# Shaping a minibinder for a G39P-domain protein

The target is a Leucobacter protein containing a replicative helicase inhibitor G39P N-terminal domain; the sequence may represent just one domain. The site lies near its N-terminus, across two helical stretches and the loop between them. Our binder has 91 residues in three helices.

Target: MKKSEVAKLLAIVSAFDHRRVAAEHVEAWAAVIGHLPFGDAEEAVRRHLQTSHEWLMPVHVVEGVAALRRERAWEPPVLTPEERQLCAAAGVPAEEFVERRDEPGWVDHLRGKWLGIEQ

Starting binder: SDDDWRREVEDEIWDIMYRFMRKMLRRLERRGLSDDDLLELILRILRVFRDIWDAIMDYMRRIFRDDRDDDRRRERVLRFLERLLERYLLR

Modelled complex:
Amino acid sequence: MKKSEVAKLLAIVSAFDHRRVAAEHVEAWAAVIGHLPFGDAEEAVRRHLQTSHEWLMPVHVVEGVAALRRERAWEPPVLTPEERQLCAAAGVPAEEFVERRDEPGWVDHLRGKWLGIEQ
Amino acid sequence: SDDDWRREVEDEIWDIMYRFMRKMLRRLERRGLSDDDLLELILRILRVFRDIWDAIMDYMRRIFRDDRDDDRRRERVLRFLERLLERYLLR
Repeated sequence: MKKSEVAKLLAIVSAFDHRRVAAEHVEAWAAVIGHLPFGDAEEAVRRHLQTSHEWLMPVHVVEGVAALRRERAWEPPVLTPEERQLCAAAGVPAEEFVERRDEPGWVDHLRGKWLGIEQ
Repeated sequence: SDDDWRREVEDEIWDIMYRFMRKMLRRLERRGLSDDDLLELILRILRVFRDIWDAIMDYMRRIFRDDRDDDRRRERVLRFLERLLERYLLR
């Protein structure tokens, strides 16, 4: 993010805790958080101010952005070609397959359903 | 009590100043300034807001000591804040 965006974050923080903000504070914070996207940093600041009484430090922004990224990075495991064929034949959504493929007997039951369809 | 009432007035002053600061920041971002120019203006706004806050807190301490009418004290403090905001930020 740009230094003006760091200053904007500090203006938001200052609005809650009355801290003094000068050029040296912008430089110091930019050294720690300047590589983060402004939108993620702004959300991390907002979450901290809503959920914590701790004095907001640059590390809280770094940790908050890391948490946001982990939340966004979740995705279902990739299906094998056989698993995709089975889902398509049985009319089962991929999301359901990922959730249930470890249930004892469920995949075998699904295979029996696929064979019944071929009748 | 005077302490509870003072805190309520301080919170109201802070809300007014915060809303105004956000409005100013949005207007600056729309101007298409260079990053260096935008940074300088943001820092200038923050310094002005700090000076206004300090001036209002000083004024309030004097009014609360000299004037005992709660409604009149509140009105005087808020009017003083309005004049400061107009003088420094609404050119």

Each structure and binding outcome here comes from computation, and none from measurement. Every round modifies the baseline, the best design so far. Replaced residues always belong to the binder, and the partners they touch belong to the target.

## Round 1

We change Val9 to Phe and Trp14 to Phe. Val9 has no lasting partner; Trp14 touches Ser14, Ala15 and His18, and hydrogen-bonds to Ala15's backbone. Does this improve, impair or maintain binding?

Prediction: it likely impairs it, so the baseline stays.

Phe9 finds no partner, and Phe14 keeps only His18. Phenylalanine lacks tryptophan's ring NH, so the lost hydrogen bond may matter here, though either replacement could be responsible.

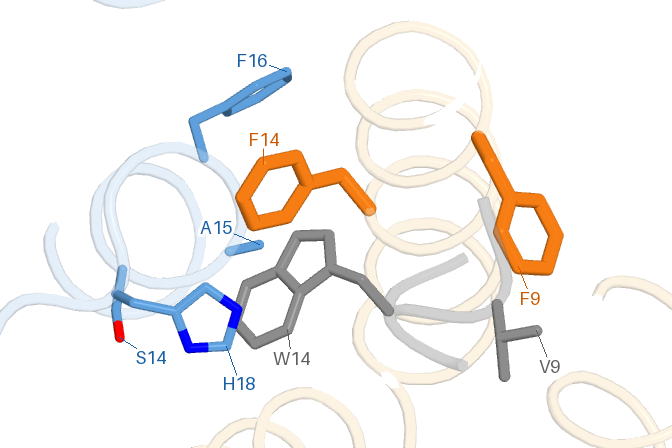
Trp14 to Phe and Val9 to Phe, with target Ser14, Ala15, Phe16 and His18; old side chains are gray, new ones orange and target residues blue. Throughout, dashed lines are the polar contacts of just the one model drawn; some don't hold up in repeat predictions, and the text doesn't count them.

## Round 2

Next come Leu38 to Val and Leu43 to Val. Leu38 rests against Ser4, and Leu43 against Ala22 and Ala23. What's the verdict?

Prediction: very unfavorable, with much weaker binding.

No reliable bound arrangement emerges. Valine is shorter and less suited to helices, so two together may undermine this face of helix 2.

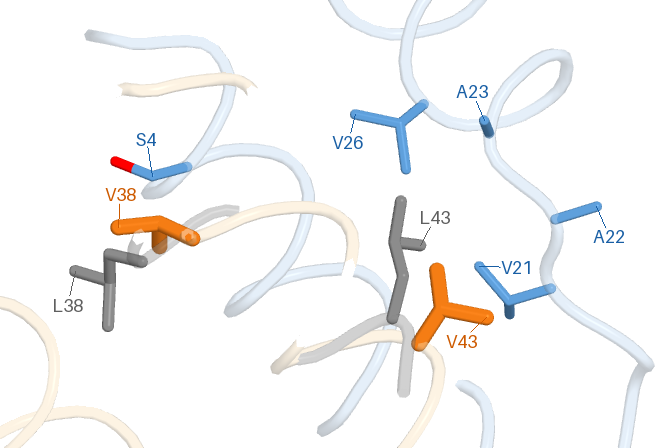
Leu43 to Val and Leu38 to Val, with target Ser4, Ala22 and Ala23.

## Round 3

Suppose we change Leu39 to Gly and Leu43 to Phe. Leu39 touches Lys3, Ser4 and Val26, while Leu43 meets Ala22 and Ala23. Which way does binding move?

Prediction: sharply downward, most likely.

The binder cannot be placed with confidence. Glycine may loosen the helix, or phenylalanine may crowd the target's alanines.

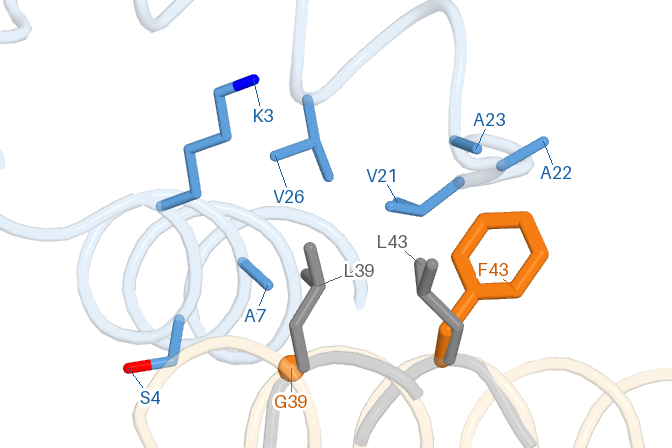
Leu43 to Phe and Leu39 to Gly, overlaid on the earlier design's pose, with target Lys3, Ser4, Ala22 and Ala23.

## Round 4

Take Tyr18 to Ser, Leu25 to Ile and Leu39 to Ala. Tyr18 lies against Ala15, Leu25 grazes Ala11, and Leu39 touches Lys3, Ser4 and Val26. Does binding improve, suffer or hold?

Prediction: it likely improves, and all three enter the baseline.

Ser18 only brushes Ala15, Ile25 meets Lys8, and Ala39 keeps Lys3 and Ser4. Binder Asp35 gains a hydrogen bond to Lys3's backbone, while binder Arg50 comes against the like-charged target Arg20. Small, helix-friendly alanine may let helix 2 settle better, but the credit is shared.

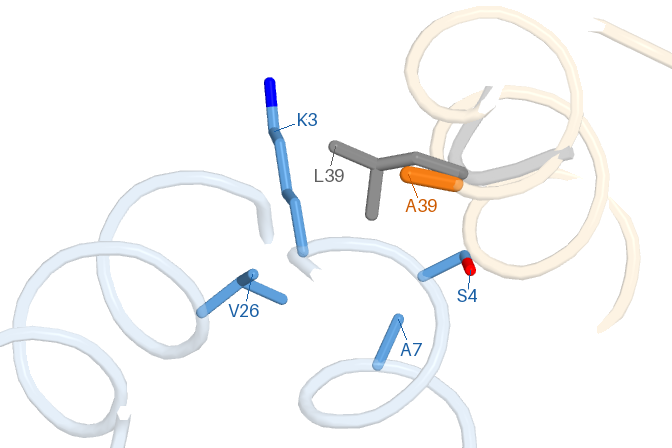
Leu39 to Ala, with target Lys3, Ser4, Ala7 and Val26.

## Round 5

Now consider Arg22 to Lys, Ala39 to Ile and Leu46 to Phe. Arg22 skims Ala15, Ala39 meets Lys3 and Ser4, and Leu46 sits against Ala11 and Val21. What's the verdict?

Prediction: far weaker binding; the baseline stands.

The modelled placement becomes unreliable. Branched isoleucine or bulky phenylalanine may disturb a close fit.

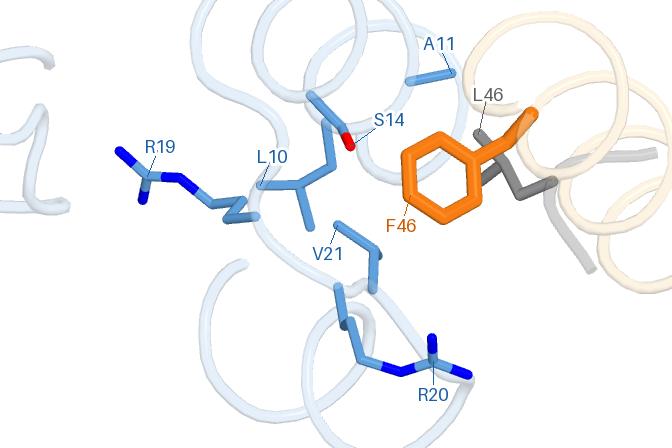
Leu46 to Phe, with target Leu10, Ala11, Ser14 and Val21.

## Round 6

Imagine Trp14 to Phe together with Arg50 to Val. Trp14 touches Ala15 and His18 and hydrogen-bonds to Ala15's backbone; Arg50 lies against Arg20. Where does binding go?

Prediction: upward, most likely, and both are carried forward.

Phe14 contacts Ala15 and Phe16, and Val50 stays against Arg20 without bringing a positive charge. Binder Asp36 gains a salt bridge with Lys3. Since Phe14 also appeared in round 1's weaker design, relief of repulsion is the more plausible explanation, although the background differs.

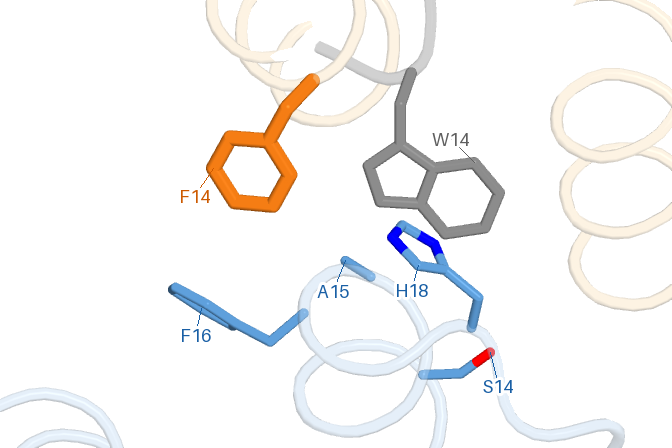
Trp14 to Phe, with target Ser14, Ala15, Phe16 and His18.

## Round 7

We change Phe49 to His and Met57 to Phe. Neither old residue touches the target consistently. Will binding improve, decline or stay put?

Prediction: it likely improves, making this the baseline.

His49 contacts Ser14 and hydrogen-bonds to its backbone, while Phe57 meets His18. A polar ring can satisfy a backbone group, and an aromatic ring suits histidine's flat surface, so both may contribute.

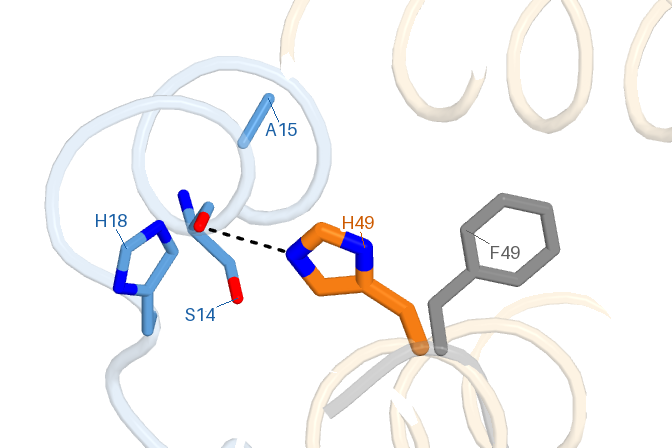
Phe49 to His, with target Ser14, Ala15 and His18.

## Round 8

Consider Met21 to Leu and Glu82 to Arg. Met21 leans on Ala15; Glu82, in helix 3, has no regular partner. What's the verdict?

Prediction: unfavorable, with weaker binding, so neither is kept.

Leu21 merely grazes Ala11 and Ala15, Arg82 finds no partner, and binder His49 loses Ser14. Methionine's flexible reach may suit this spot better, though the charge reversal could matter too.

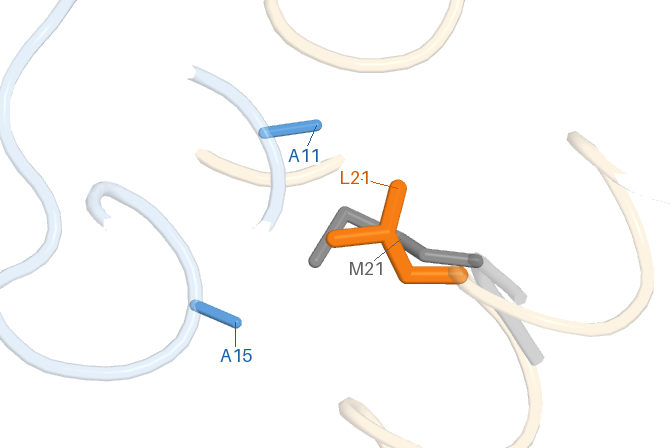
Met21 to Leu, with target Ala11 and Ala15.

## Round 9

Suppose the baseline acquires Glu10 to Lys and Asp37 to Gly. Neither position holds a persistent target contact. Which way does binding move?

Prediction: probably nowhere, and the baseline is retained.

The new residues also stay clear of the target, which probably explains the tolerance.

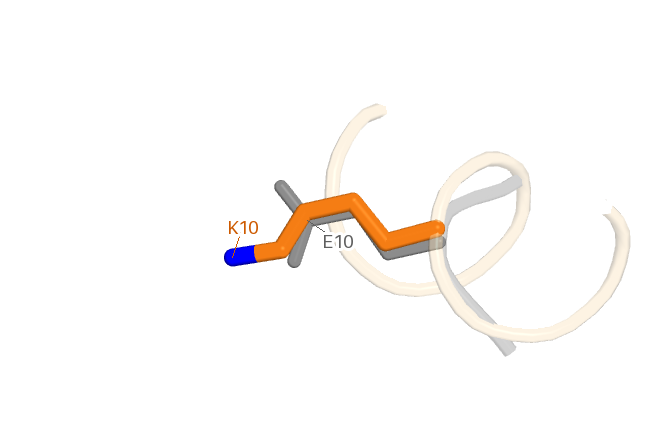
Glu10 to Lys, with no target residue near enough to draw.

## Round 10

Next are Asp36 to Glu and Leu38 to Arg. Asp36 forms a salt bridge with Lys3, and Leu38 touches Ser4. Does this improve, impair or maintain binding?

Prediction: it likely impairs it severely.

No dependable complex appears. Glutamate preserves the charge, so suspicion falls more on arginine, which adds positive charge near a lysine-rich stretch of the target.

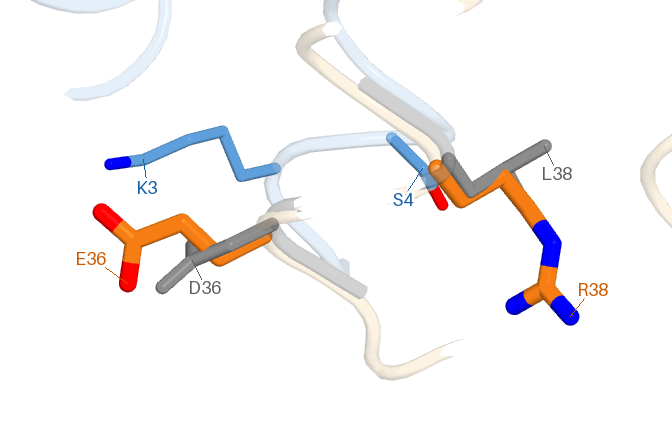
Asp36 to Glu and Leu38 to Arg, with target Lys3 and Ser4.

## Round 11

Take Asp4 to Arg, Val50 to Arg and Arg73 to Thr. Only Val50 has a regular partner, Arg20. What's the verdict?

Prediction: much weaker binding.

Arg50 touches His18 and Arg20, again pairing like charges, while the other two remain off the interface. Binder Asp51 loses its salt bridge with Arg20, and binder His49 loses Ser14. Together with round 6, this suggests repulsion is costly here.

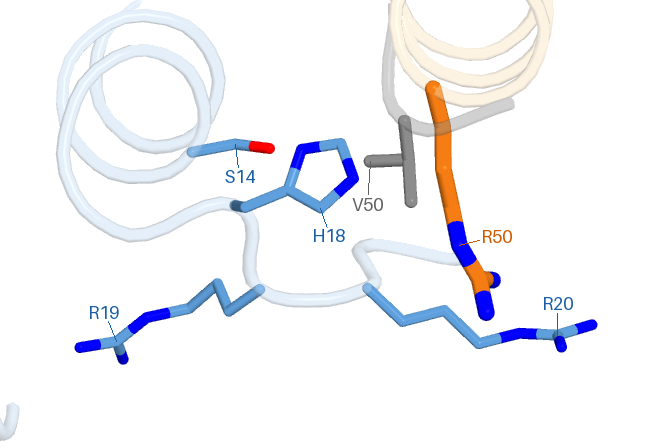
Val50 to Arg, with target Ser14, His18, Arg19 and Arg20.

## Round 12

Imagine Ile25 to Val and His49 to Gln. Ile25 contacts Lys8; His49 touches Ser14 and hydrogen-bonds to its backbone. Where does binding go?

Prediction: downward, most likely.

Val25 keeps Lys8, but Gln49 moves to Ala15 without the hydrogen bond, and binder Met21 loses Ala15. Histidine's rigid ring may aim its polar group better than flexible glutamine does.

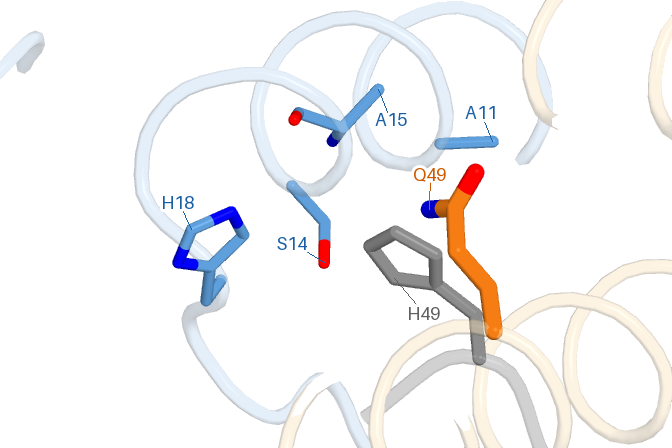
His49 to Gln, with target Ala11, Ser14, Ala15 and His18.

## Round 13

We try Arg7 to Glu, Leu38 to Val and Arg47 to Pro. Arg7 has no stable partner, Leu38 meets Ser4, and Arg47 brushes Arg20. Does binding improve, suffer or hold?

Prediction: it likely suffers.

Val38 keeps Ser4, Glu7 grazes target Gln50, and Pro47 has no partner. The binder shifts: its Asp11 reaches target Arg46 and Gln50, but its Phe14 and Met21 lose Ala15, and its Glu29 loses the salt bridge to Lys8. Proline may distort helix 2.

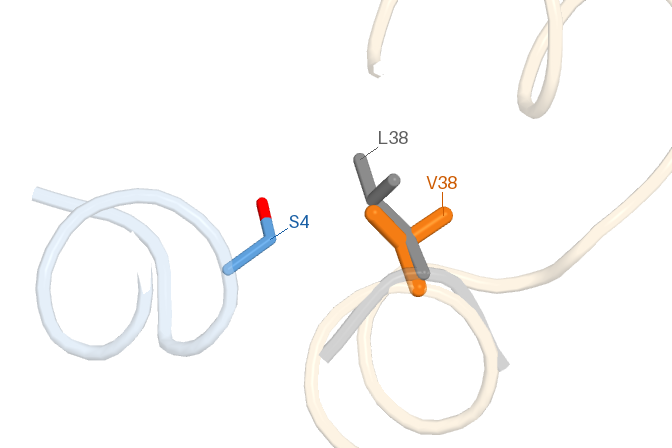
Leu38 to Val, with target Ser4.

## Round 14

Consider Glu29 to Ser, Leu43 to Phe and Arg47 to Phe. Glu29 pairs with Lys8, Leu43 now touches Val21, Ala22, Ala23 and Val26, and Arg47 skims Arg20. What's the verdict?

Prediction: strongly unfavorable for binding.

The binder finds no convincing placement. Phe43 recurs from round 3, suggesting poor fit, though serine also cannot sustain the salt bridge.

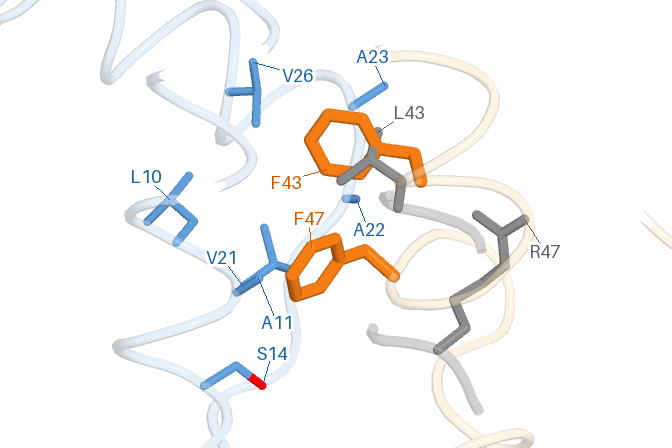
Leu43 to Phe and Arg47 to Phe, with target Val21, Ala22, Ala23 and Val26.

## Round 15

Suppose we make Phe14 to His, Trp53 to Phe and Asp54 to Ser. Phe14 touches Ala15 and Phe16, Trp53 meets His18, and Asp54 forms a salt bridge with Arg20. Which way does binding move?

Prediction: steeply downward, most likely.

His14 and Phe53 both contact His18, Ser54 has no partner, and binder His49 loses Ser14. Reduced nonpolar contact and the missing charge pair may both count.

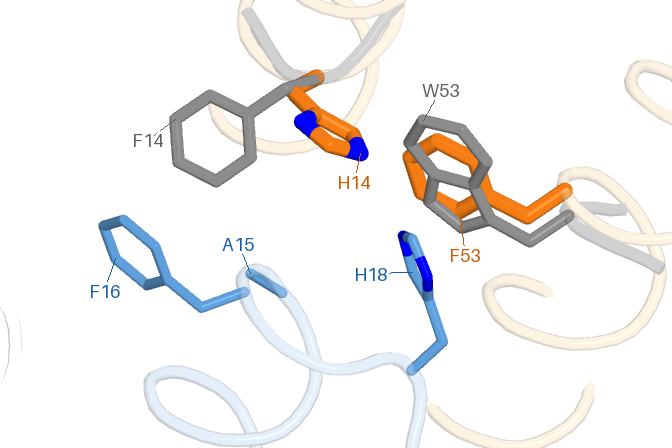
Phe14 to His and Trp53 to Phe, with target Ala15, Phe16 and His18.

## Round 16

Now take Trp53 to Ala and Ala55 to Arg. Trp53 rests against His18; Ala55 has no consistent partner. Does this improve, impair or maintain binding?

Prediction: it likely impairs it greatly.

Neither new residue engages the target, and binder His49 again loses Ser14. Tryptophan's broad ring may brace this end of the interface, which would also fit round 15.

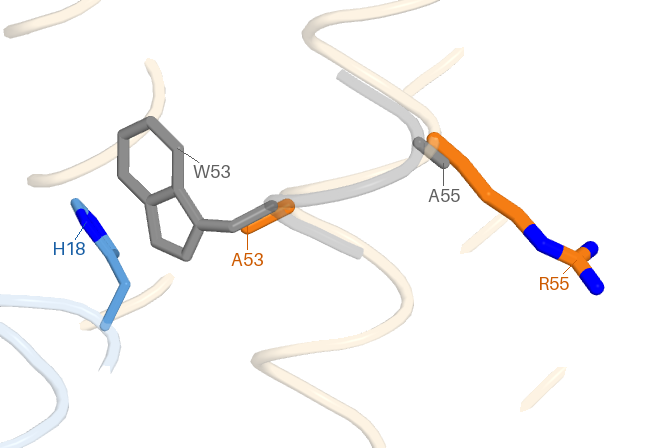
Trp53 to Ala and Ala55 to Arg, with target His18.

## Round 17

Consider Ile25 to Asp and Leu46 to Asn. Ile25 touches Lys8, and Leu46 touches Ala11 and Val21. What's the verdict?

Prediction: far weaker binding.

Asp25 gains a salt bridge with Lys8; Asn46 keeps Ala11 and hydrogen-bonds to Ser14. Yet the binder shifts, its Phe14 and Met21 leave Ala15, and its Glu29 loses Lys8. The new polar bonds probably cannot repay the loss of nonpolar packing.

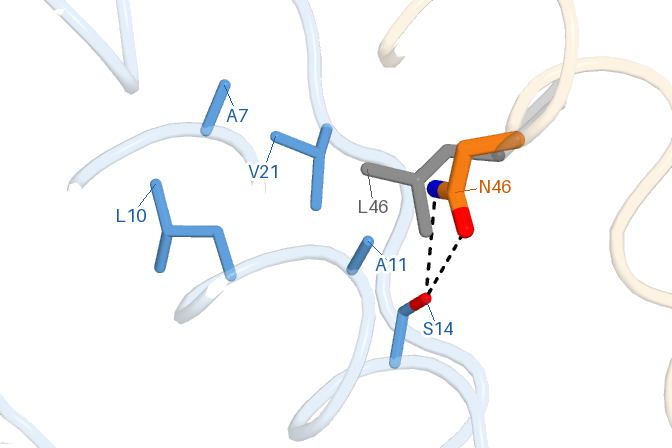
Leu46 to Asn, with target Ala7, Leu10, Ala11, Ser14 and Val21.

## What does this target want?

The best design is round 7's, which also carries the replacements from rounds 4 and 6. It is predicted to bind far better than the start, with a confidently modelled interface.

Final binder: SDDDWRREVEDEIFDIMSRFMRKMIRRLERRGLSDDDLAELILRILRVHVDIWDAIFDYMRRIFRDDRDDDRRRERVLRFLERLLERYLLR

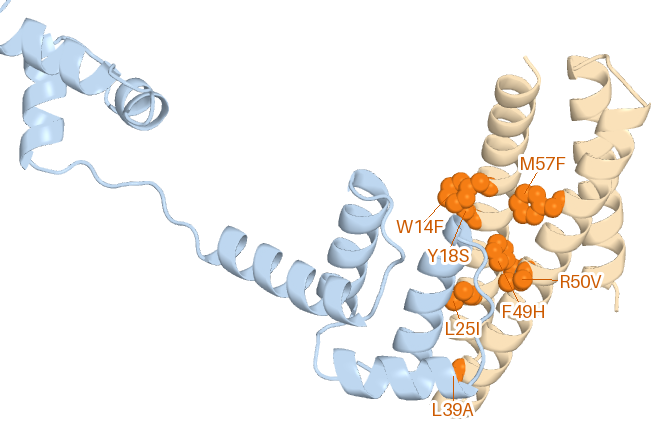
The final complex, with the target pale blue, the binder pale orange and side chains differing from the start as orange spheres.

Because replacements came in groups, individual preferences remain inferences. The predictions favor a nonpolar center on binder helix 2: small Ala39 against Lys3 and Ser4, Leu38 against Ser4, Ile42 against Ala7 and Lys8, and Leu43 and Leu46 over the target's alanines and valines. Helix 1 adds Phe14 and Met21 against Ala15, and Ile25 against Lys8.

Around this center, they favor binder His49 for Ser14's backbone, aromatic Trp53 and Phe57 for His18, and neutral Val50 beside Arg20. Acidic binder residues complement the basic rim: Glu29 pairs with Lys8, Asp36 with Lys3, and Asp51 and Asp54 with Arg20, while Asp35 hydrogen-bonds to Lys3 and Ser4.

In the binder, the predictions argue against arginine at 38 or 50, phenylalanine at 43 or 46, a smaller residue at 53, proline within helix 2, and trading the nonpolar contacts at 25 and 46 for polar ones.